The target was a tetrapyrrole methylase domain-containing protein, or possibly one domain of it, from Candidatus Nealsonbacteria bacterium RBG_13_38_11. Its site combined an exposed strand edge with the largely hydrophobic face of the adjoining sheet.

Target sequence: MTATASVSGFPTDRFLFLGFPPVKNKRKKFFEEVVESKYPVIIFESPYRILKTLAELKNTDKDLKIVVCRELTKKFETIYRGNIEKVIKDLQNDKIKGEFTIIIQP

Starting minibinder, 85 residues: GSSSKKYELEIFLDEKGNIFVFVRRRGSKEEIFRFIMRPRGGEIEPEYEAKNVSERERRNLERLMERLVPFYDFLVELLEERARQ

Structure prediction before any mutation:
């Protein structure tokens, strides 16, 4: 089936899912793709790399607006939202555990 | 090697507050998965439909979509804002 939401005139947008950033090889190019995207980008991250990844994104574009969801369990989630610098500070004031999903706005 | 799979999502909001997510592999016109977030009494009821995907990829897509559920309010705001532009 090839139906699209735009046929009905309802609000619609495209998003790009890129998964986990690579650990080492092509990592800089990955972040360049994220910040240059004309669509919102969805990535995943681990508690071990989330602060490093957000810092690298900020170094690529300090004005990014992002939304981060931290899932400790399926029933316990925390949403962090705003300018990337603010989100980093909010995360640093909290436990860095669980699974992270990040939406980066164009 | 095989990198993590990349997808293009088309997401829309209907007048009842349902969010529909259509999934394609990056660079493909073939729609392989659908996900619907239906707000019901303060909870989101997900629905899935998969076509021409392996069982492993189907489960991975279901997990991906479930990780989007906490973003429901953000997605509503974003889509409504874009409609006004």
């Amino acid at each position: 089936m090839t139906a699209t939401a735009s046929v009905s005139g309802f609000p619609t947008d495209r998003f790009l899912f890129l998964g986990f950033p690579p650990v080492k090889n092509k990592r800089k190019k990955f972040f360049e793709e994220v910040v240059e995207s004309k669509y919102p980008v969805i990535i995943f991250e681990s508690p071990y790399r989330i602060l490093k990844t957000l810092a690298e994104l900020k170094n690529t574009d300090k004005d990014l607006k992002i939304v981060v969801c931290r899932e400790l369990t399926k029933k316990f989630e925390t949403i962090y939202r705003g300018n990337i610098e603010k989100v980093i500070k909010d995360l640093q004031n909290d436990k860095i555990k669980g699974e992270f999903t990040i939406i980066i706005q164009p | 090697g095989s990198s993590s799979k990349k997808y293009e999502l088309e997401i829309f909001l209907d007048e009842k507050g349902n969010i529909f997510v259509f999934v394609r592999r990056r660079g493909s016109k073939e729609e392989i998965f659908r996900f619907i977030m239906r707000p019901r009494g303060g909870e989101i009821e997900p629905e899935y439909e998969a076509k021409n995907v392996s069982e492993r990829e189907r489960r991975n897509l279901e997990r991906l979509m479930e990780r989007l559920v906490p973003f429901y309010d953000f997605l509503v705001e974003l889509l409504e804002e874009r409609a006004r532009q």

The binder's first strand paired with the target backbone from Pro11 to Phe17, while its helix lay across target Phe15, Ile42, Phe44, Val67 and Ile103. All structures and binding outcomes here are computational predictions, presumably reasonable but not measured. Each round's swaps were made on the incumbent, the best design up to that point.

## Round 1

Our calculations indicated that L64V + L79V was roughly neutral toward complex formation. In the binder helix, Val64 still packed against target Phe17 and Phe44. Val79 only grazed target Asp13, whereas leucine had covered Pro11 through Asp13. A new salt bridge from binder Glu10 to target Arg14 may have compensated. The starting design remained the incumbent.

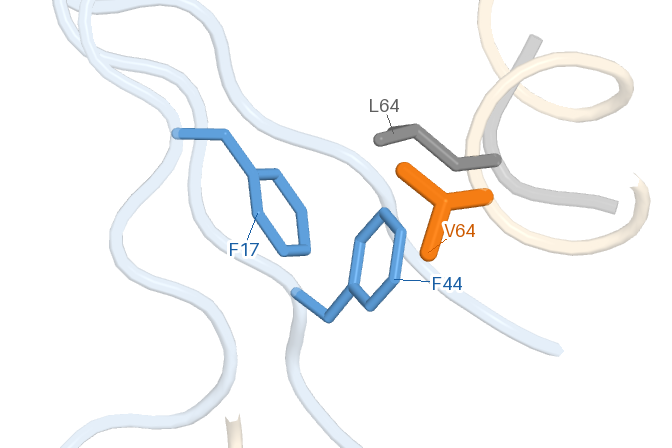
L64V beside target Phe17 and Phe44, with the old side chain gray, the new one orange and target residues blue. Here and below, any dashes link polar atoms that lie close in one sampled model; the text goes by what most predictions agree on, which may be fewer bonds.

## Round 2

With K6P + R26L, predicted binding stayed about level, and neither swap was kept. Both binder loop positions loosened: Pro6 barely reached target Leu18, where lysine had packed, and Leu26 gave up arginine's salt bridge to target Glu33. These contacts seemed dispensable, although binder Glu8 gained a salt bridge to target Arg14.

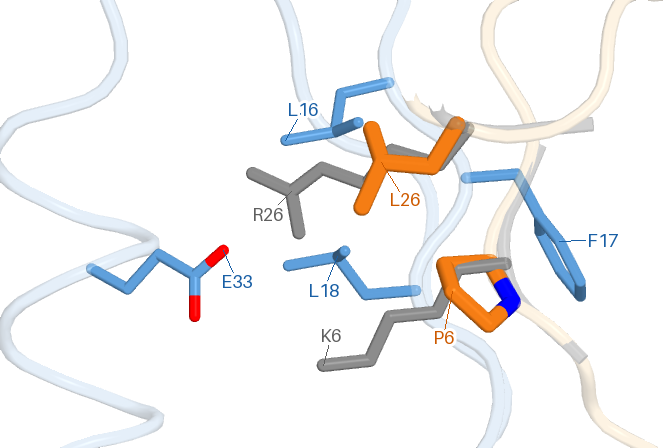
K6P + R26L with target Leu16, Phe17, Leu18 and Glu33.

## Round 3

Bearing F71M + L79Q, the binder was predicted to bind far less strongly, so the incumbent stood. Binder Met71 touched the same target residues as phenylalanine had (Val67, Cys69, Thr101 and Ile103), but a flexible chain may fill that patch less well than a ring. Polar Gln79 lost leucine's packing on target Pro11 through Asp13.

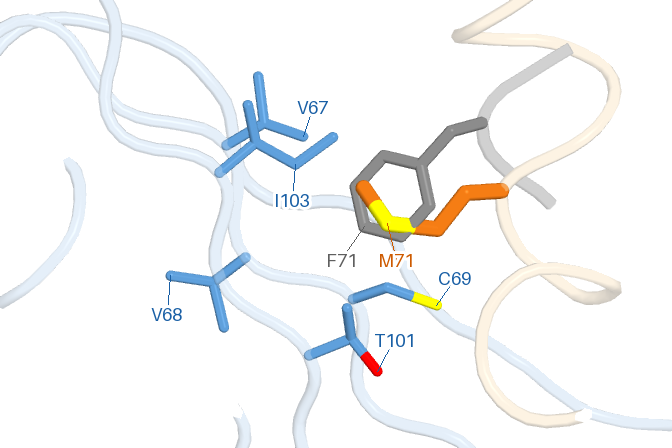
F71M with target Val67, Val68, Cys69, Thr101 and Ile103.

## Round 4

Our calculations indicated that K51E + F71M disfavored complex formation, and the pair was dropped. Binder position 51 had no lasting target contact with either charge. Met71 again kept its neighbors, while binder Phe74 slipped off target Gln105. The two setbacks involving F71M suggested that the ring mattered, though that swap was never tested alone.

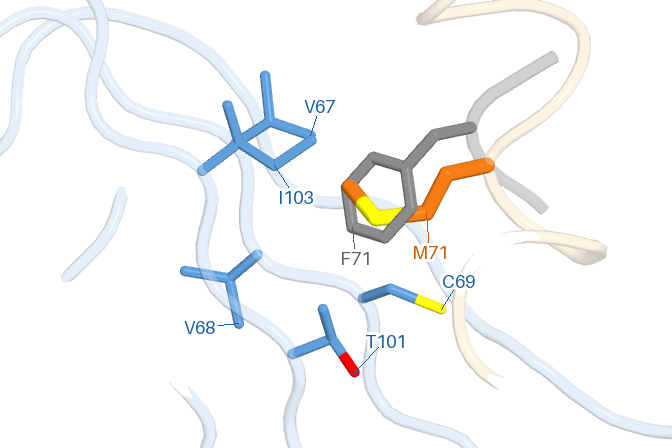
F71M against target Val67, Val68, Cys69, Thr101 and Ile103.

## Round 5

On making E8A + E77M, predicted binding went down, leaving the incumbent in place. Binder strand position 8 only brushed target Phe15 and Leu16, before and after. In the helix, Met77 packed against target Arg81 but could not replace glutamate's salt bridge. That lost charge pairing was the likelier cost.

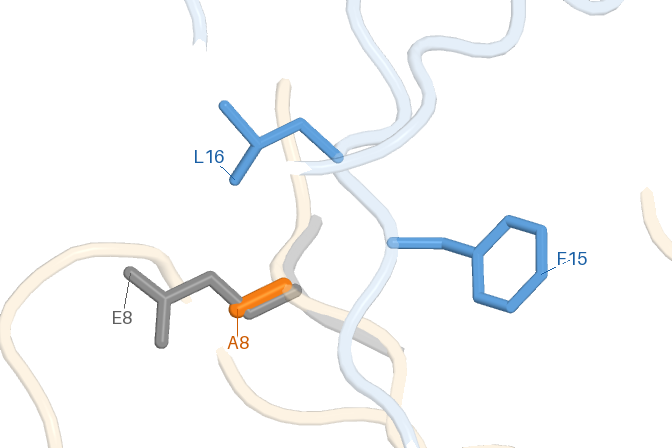
E8A near target Phe15 and Leu16.

## Round 6

Carrying F12Y + R24A, the binder had essentially unchanged predicted affinity, and the swaps were set aside. Binder Tyr12 traded phenylalanine's packing on target Ala5 and Phe10 for packing and a hydrogen bond with Thr4, apparently an even exchange. Binder position 24 made no consistent target contact either way.

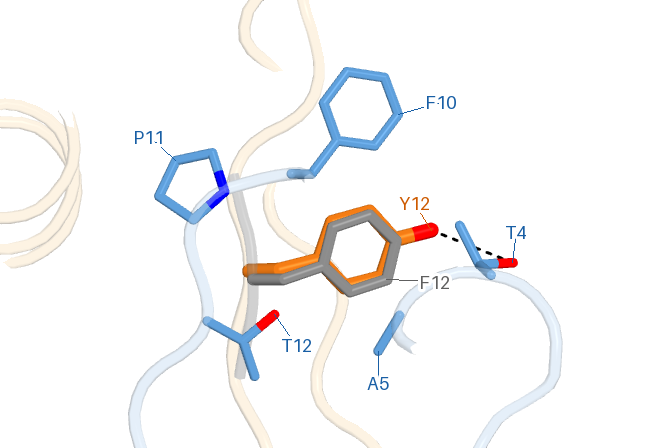
F12Y with target Thr4, Ala5, Phe10, Pro11 and Thr12.

## Round 7

Our calculations indicated that I11V + F12L favored complex formation, and this design became the incumbent. On the binder's first strand, Val11 kept its backbone pairing with target Asp13 and its packing on Phe15, but lost a hydrogen bond to Thr12. Leu12 stayed on target Phe10 and Thr12 while releasing Ala5. The contacts did not explain the gain, and neither swap could be credited alone.

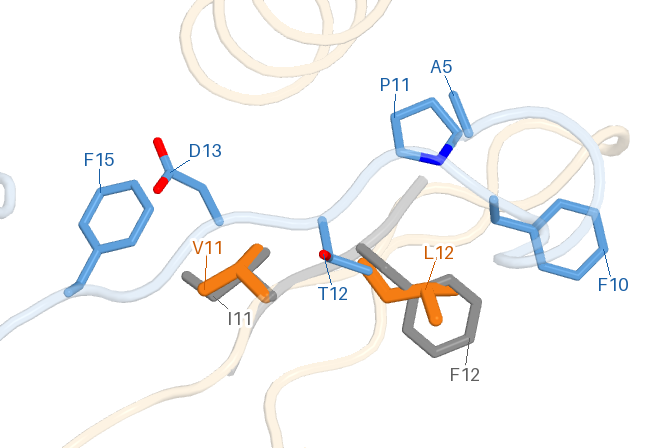
I11V + F12L with target Ala5, Phe10, Pro11, Thr12, Asp13 and Phe15.

## Round 8

With L9W + F74Q, predicted binding fell sharply, and both swaps were discarded. Binder Trp9 kept its strand pairing and reached target Ile42, while binder Leu68 lost that contact, suggesting crowding. Binder Gln74 held target Val67 and touched Ile79, but gave up the ring's packing on Arg81, Ile103 and Gln105. Excess bulk on the strand, lost hydrophobic cover from the helix, or both could have been responsible.

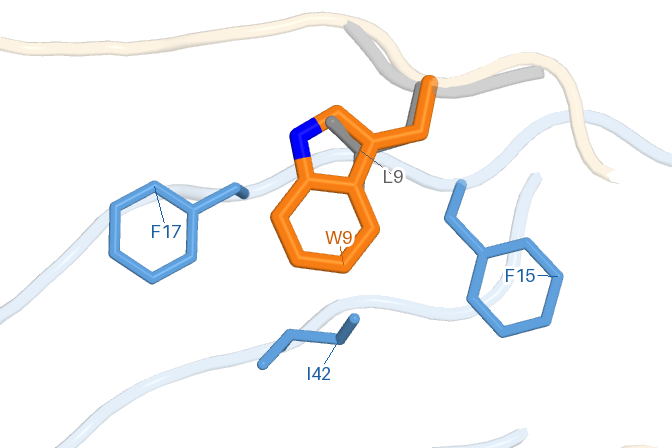
L9W with target Phe15, Phe17 and Ile42.

## Round 9

Bearing R26L + R34I, the binder was expected to bind about as strongly as the incumbent, which stayed. Binder Leu26 again lost the salt bridge to target Glu33 and scarcely touched Leu16, while position 34 remained out of steady contact. A peripheral bridge probably contributes little because water competes for both charges.

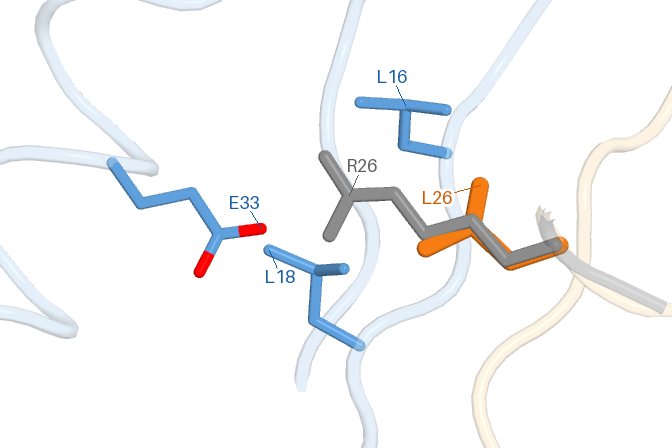
R26L near target Leu16, Leu18 and Glu33.

## Round 10

Our calculations indicated that L12A + E62R had little effect on complex formation, so it was not adopted. Even alanine at binder position 12 packed on target Phe10 and Thr12, and helix position 62 engaged the target with neither charge. Elsewhere, binder Ser4 picked up contacts with target Gly19 and Phe20.

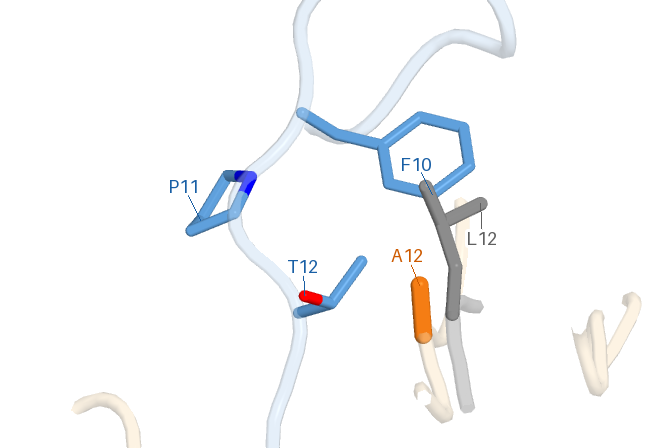
L12A with target Phe10, Pro11 and Thr12.

## Round 11

On making V11M + L12A, predicted binding held roughly steady, and the incumbent remained. Binder Met11 preserved the backbone pairing with target Asp13 and the packing on Phe15, so a longer nonpolar chain seemed to fit. This time binder Ala12 only skimmed target Phe10 through Thr12, with no evident penalty.

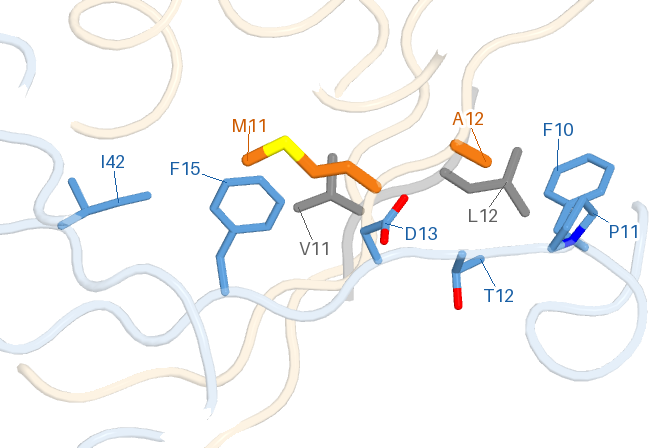
V11M + L12A with target Phe10, Pro11, Thr12, Asp13, Phe15 and Ile42.

## Round 12

Carrying L12S + R26L, the binder showed similar computed affinity and did not replace the incumbent. Binder Ser12 left target Phe10, touched Val7 and hydrogen-bonded to Thr12, whose hydroxyl makes it a natural partner for a small polar residue. Binder Leu26 once more forfeited the bridge to target Glu33.

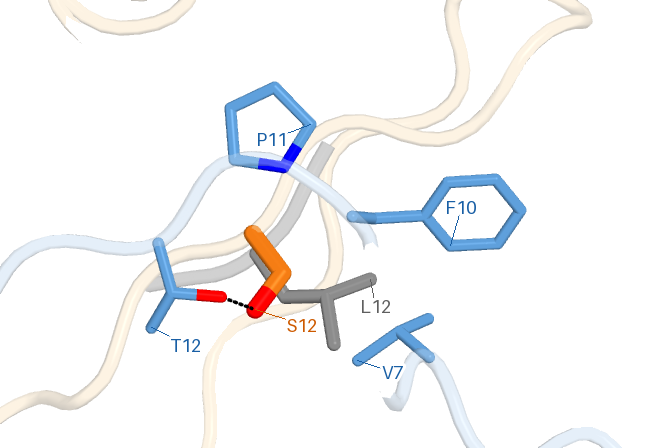
L12S with target Val7, Phe10, Pro11 and Thr12.

## Round 13

Our calculations indicated that S2V + L75F was close to neutral for complex formation, and it was not carried forward. Binder position 2 stayed free of regular target contact. In the helix, Phe75 kept leucine's contact with target Phe15 and added Ile103. There appeared to be room for a ring, but no clear reward.

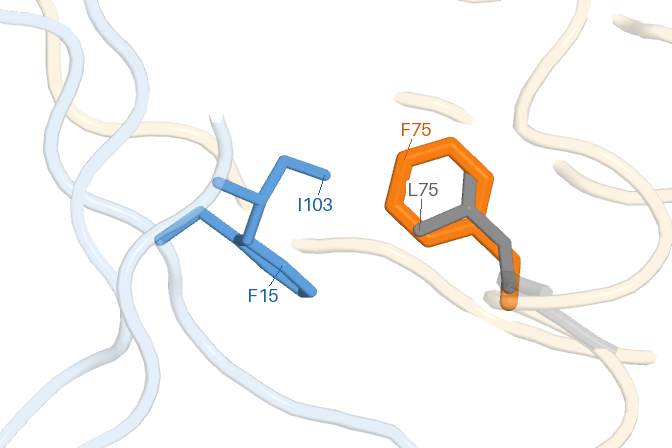
L75F with target Phe15 and Ile103.

## Round 14

With V11N + R67L, predicted binding dropped steeply, and the incumbent was retained. The binder shifted on the target. Its Leu67 still packed on target Phe44 but lacked arginine's salt bridge to Glu99 and hydrogen bonds to Thr101 and the Phe100 backbone. Binder Asn11 kept its strand pairing but set a polar amide against target Phe15. The lost arginine network was a plausible cause, though the asparagine could also have contributed.

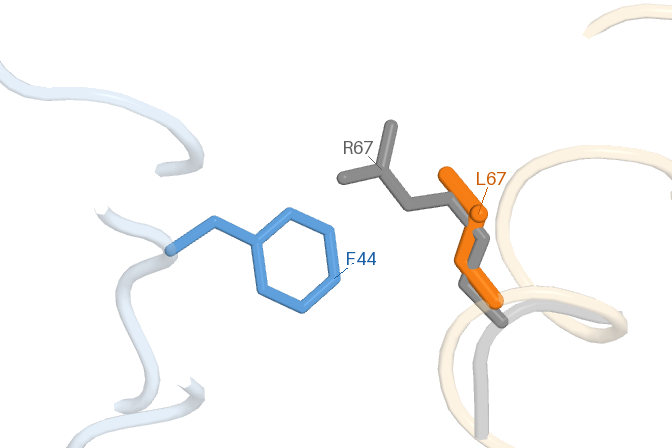
R67L beside target Phe44, with the old binder laid onto the new pose.

## Round 15

Bearing S4M + E31I, the binder was predicted to bind more strongly and became the incumbent. In the binder's N-terminal loop, Ser4 had lacked a stable contact, whereas Met4 packed on target Phe17, Phe20 and Phe44. Methionine's flexible, nonpolar chain suits such an aromatic cluster. Binder position 31 had no steady contact before or after, making Met4 the likelier contributor, although it was not isolated.

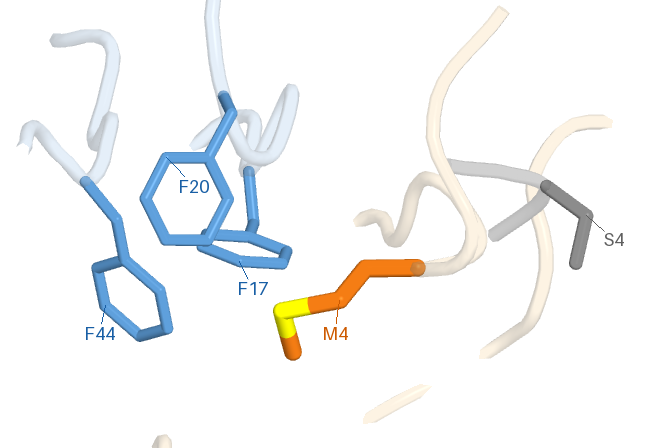
S4M with target Phe17, Phe20 and Phe44, with the old binder laid onto the new pose.

## Round 16

Our calculations indicated that K6E + R26T worked against complex formation, so neither swap was kept. Binder Glu6 still packed on target Leu18, while Thr26 lost both Leu16 and Glu33. Since R26L had repeatedly been tolerated, the missing bridge alone was a poor explanation. Removing two positive charges and adding a negative one near target Glu33 may have been the problem.

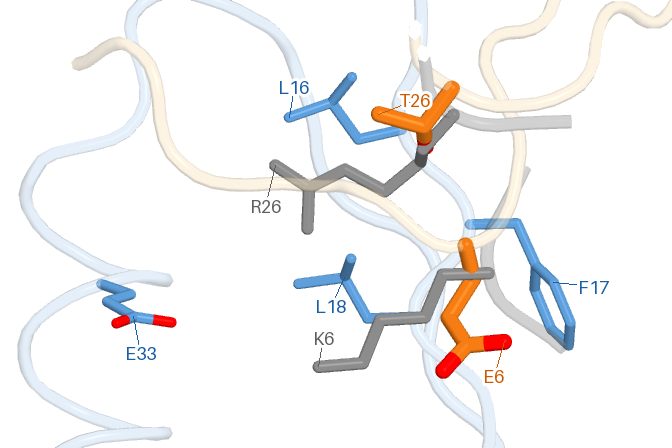
K6E + R26T with target Leu16, Phe17, Leu18 and Glu33.

## Round 17

On making Y7I + L75I, predicted binding declined, and the incumbent held. Binder Ile7 retained backbone pairing and packing with target Phe17, though without tyrosine's broad ring. Binder Ile75 barely met target Phe15, which both leucine and phenylalanine had packed against. Its branching near the backbone may have limited its reach and suited the helix less well.

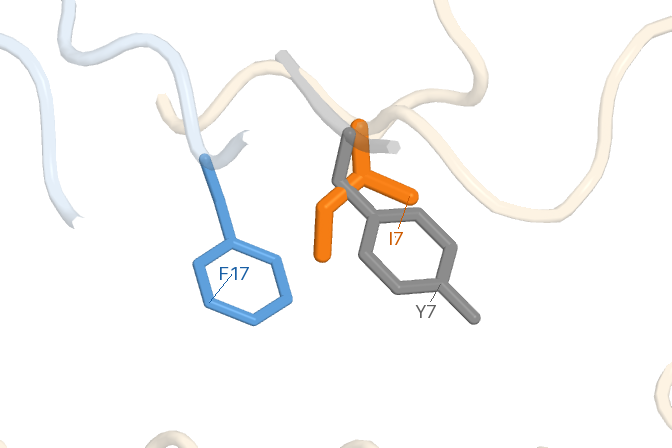
Y7I beside target Phe17.

## The final design

The best design came from round 15 and carried S4M + I11V + F12L + E31I. It was predicted to bind better than the start, with a confidently modelled interface.

Final sequence: GSSMKKYELEVLLDEKGNIFVFVRRRGSKEIIFRFIMRPRGGEIEPEYEAKNVSERERRNLERLMERLVPFYDFLVELLEERARQ

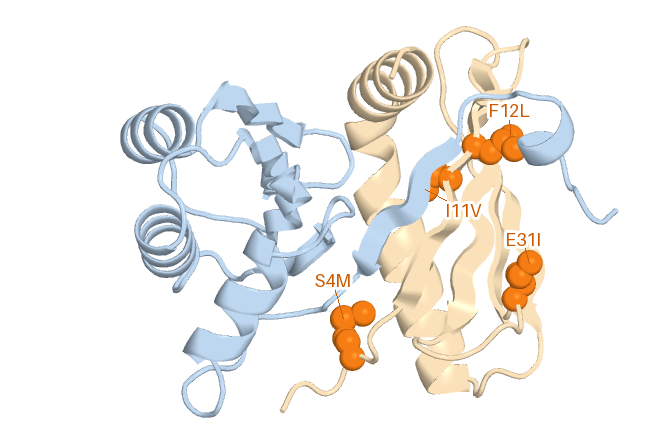
The whole final complex, with the target pale blue, the binder pale orange and side chains that differ from the start as orange spheres.

## What the target wanted

The predictions favored a binder strand whose positions 7, 9, 11 and 13 paired with the backbone of target Phe17, Phe15, Asp13 and Pro11. The preferred binder side chains were tyrosine at 7, leucine at 9 and a nonpolar residue such as valine or methionine at 11. Methionine at 4 extended this surface onto the target's Phe17, Phe20 and Phe44 cluster.

On the binder helix, they favored phenylalanines at 71 and 74 over target Val67 and Ile103, and leucine or phenylalanine at 75 against target Phe15. They also favored binder Arg67 opposite target Glu99, and binder Glu77 opposite target Arg81. Binder position 12 tolerated varied side chains, 64 and 79 accepted valine, and 26 accepted leucine.

The changes to avoid, each seen only alongside another swap, were polar residues at binder positions 11, 74 and 79, tryptophan at 9, methionine at 71, and isoleucine at 7 and 75. The predictions also disfavored removing the charges at 67 and 77, and combining glutamate at 6 with threonine at 26.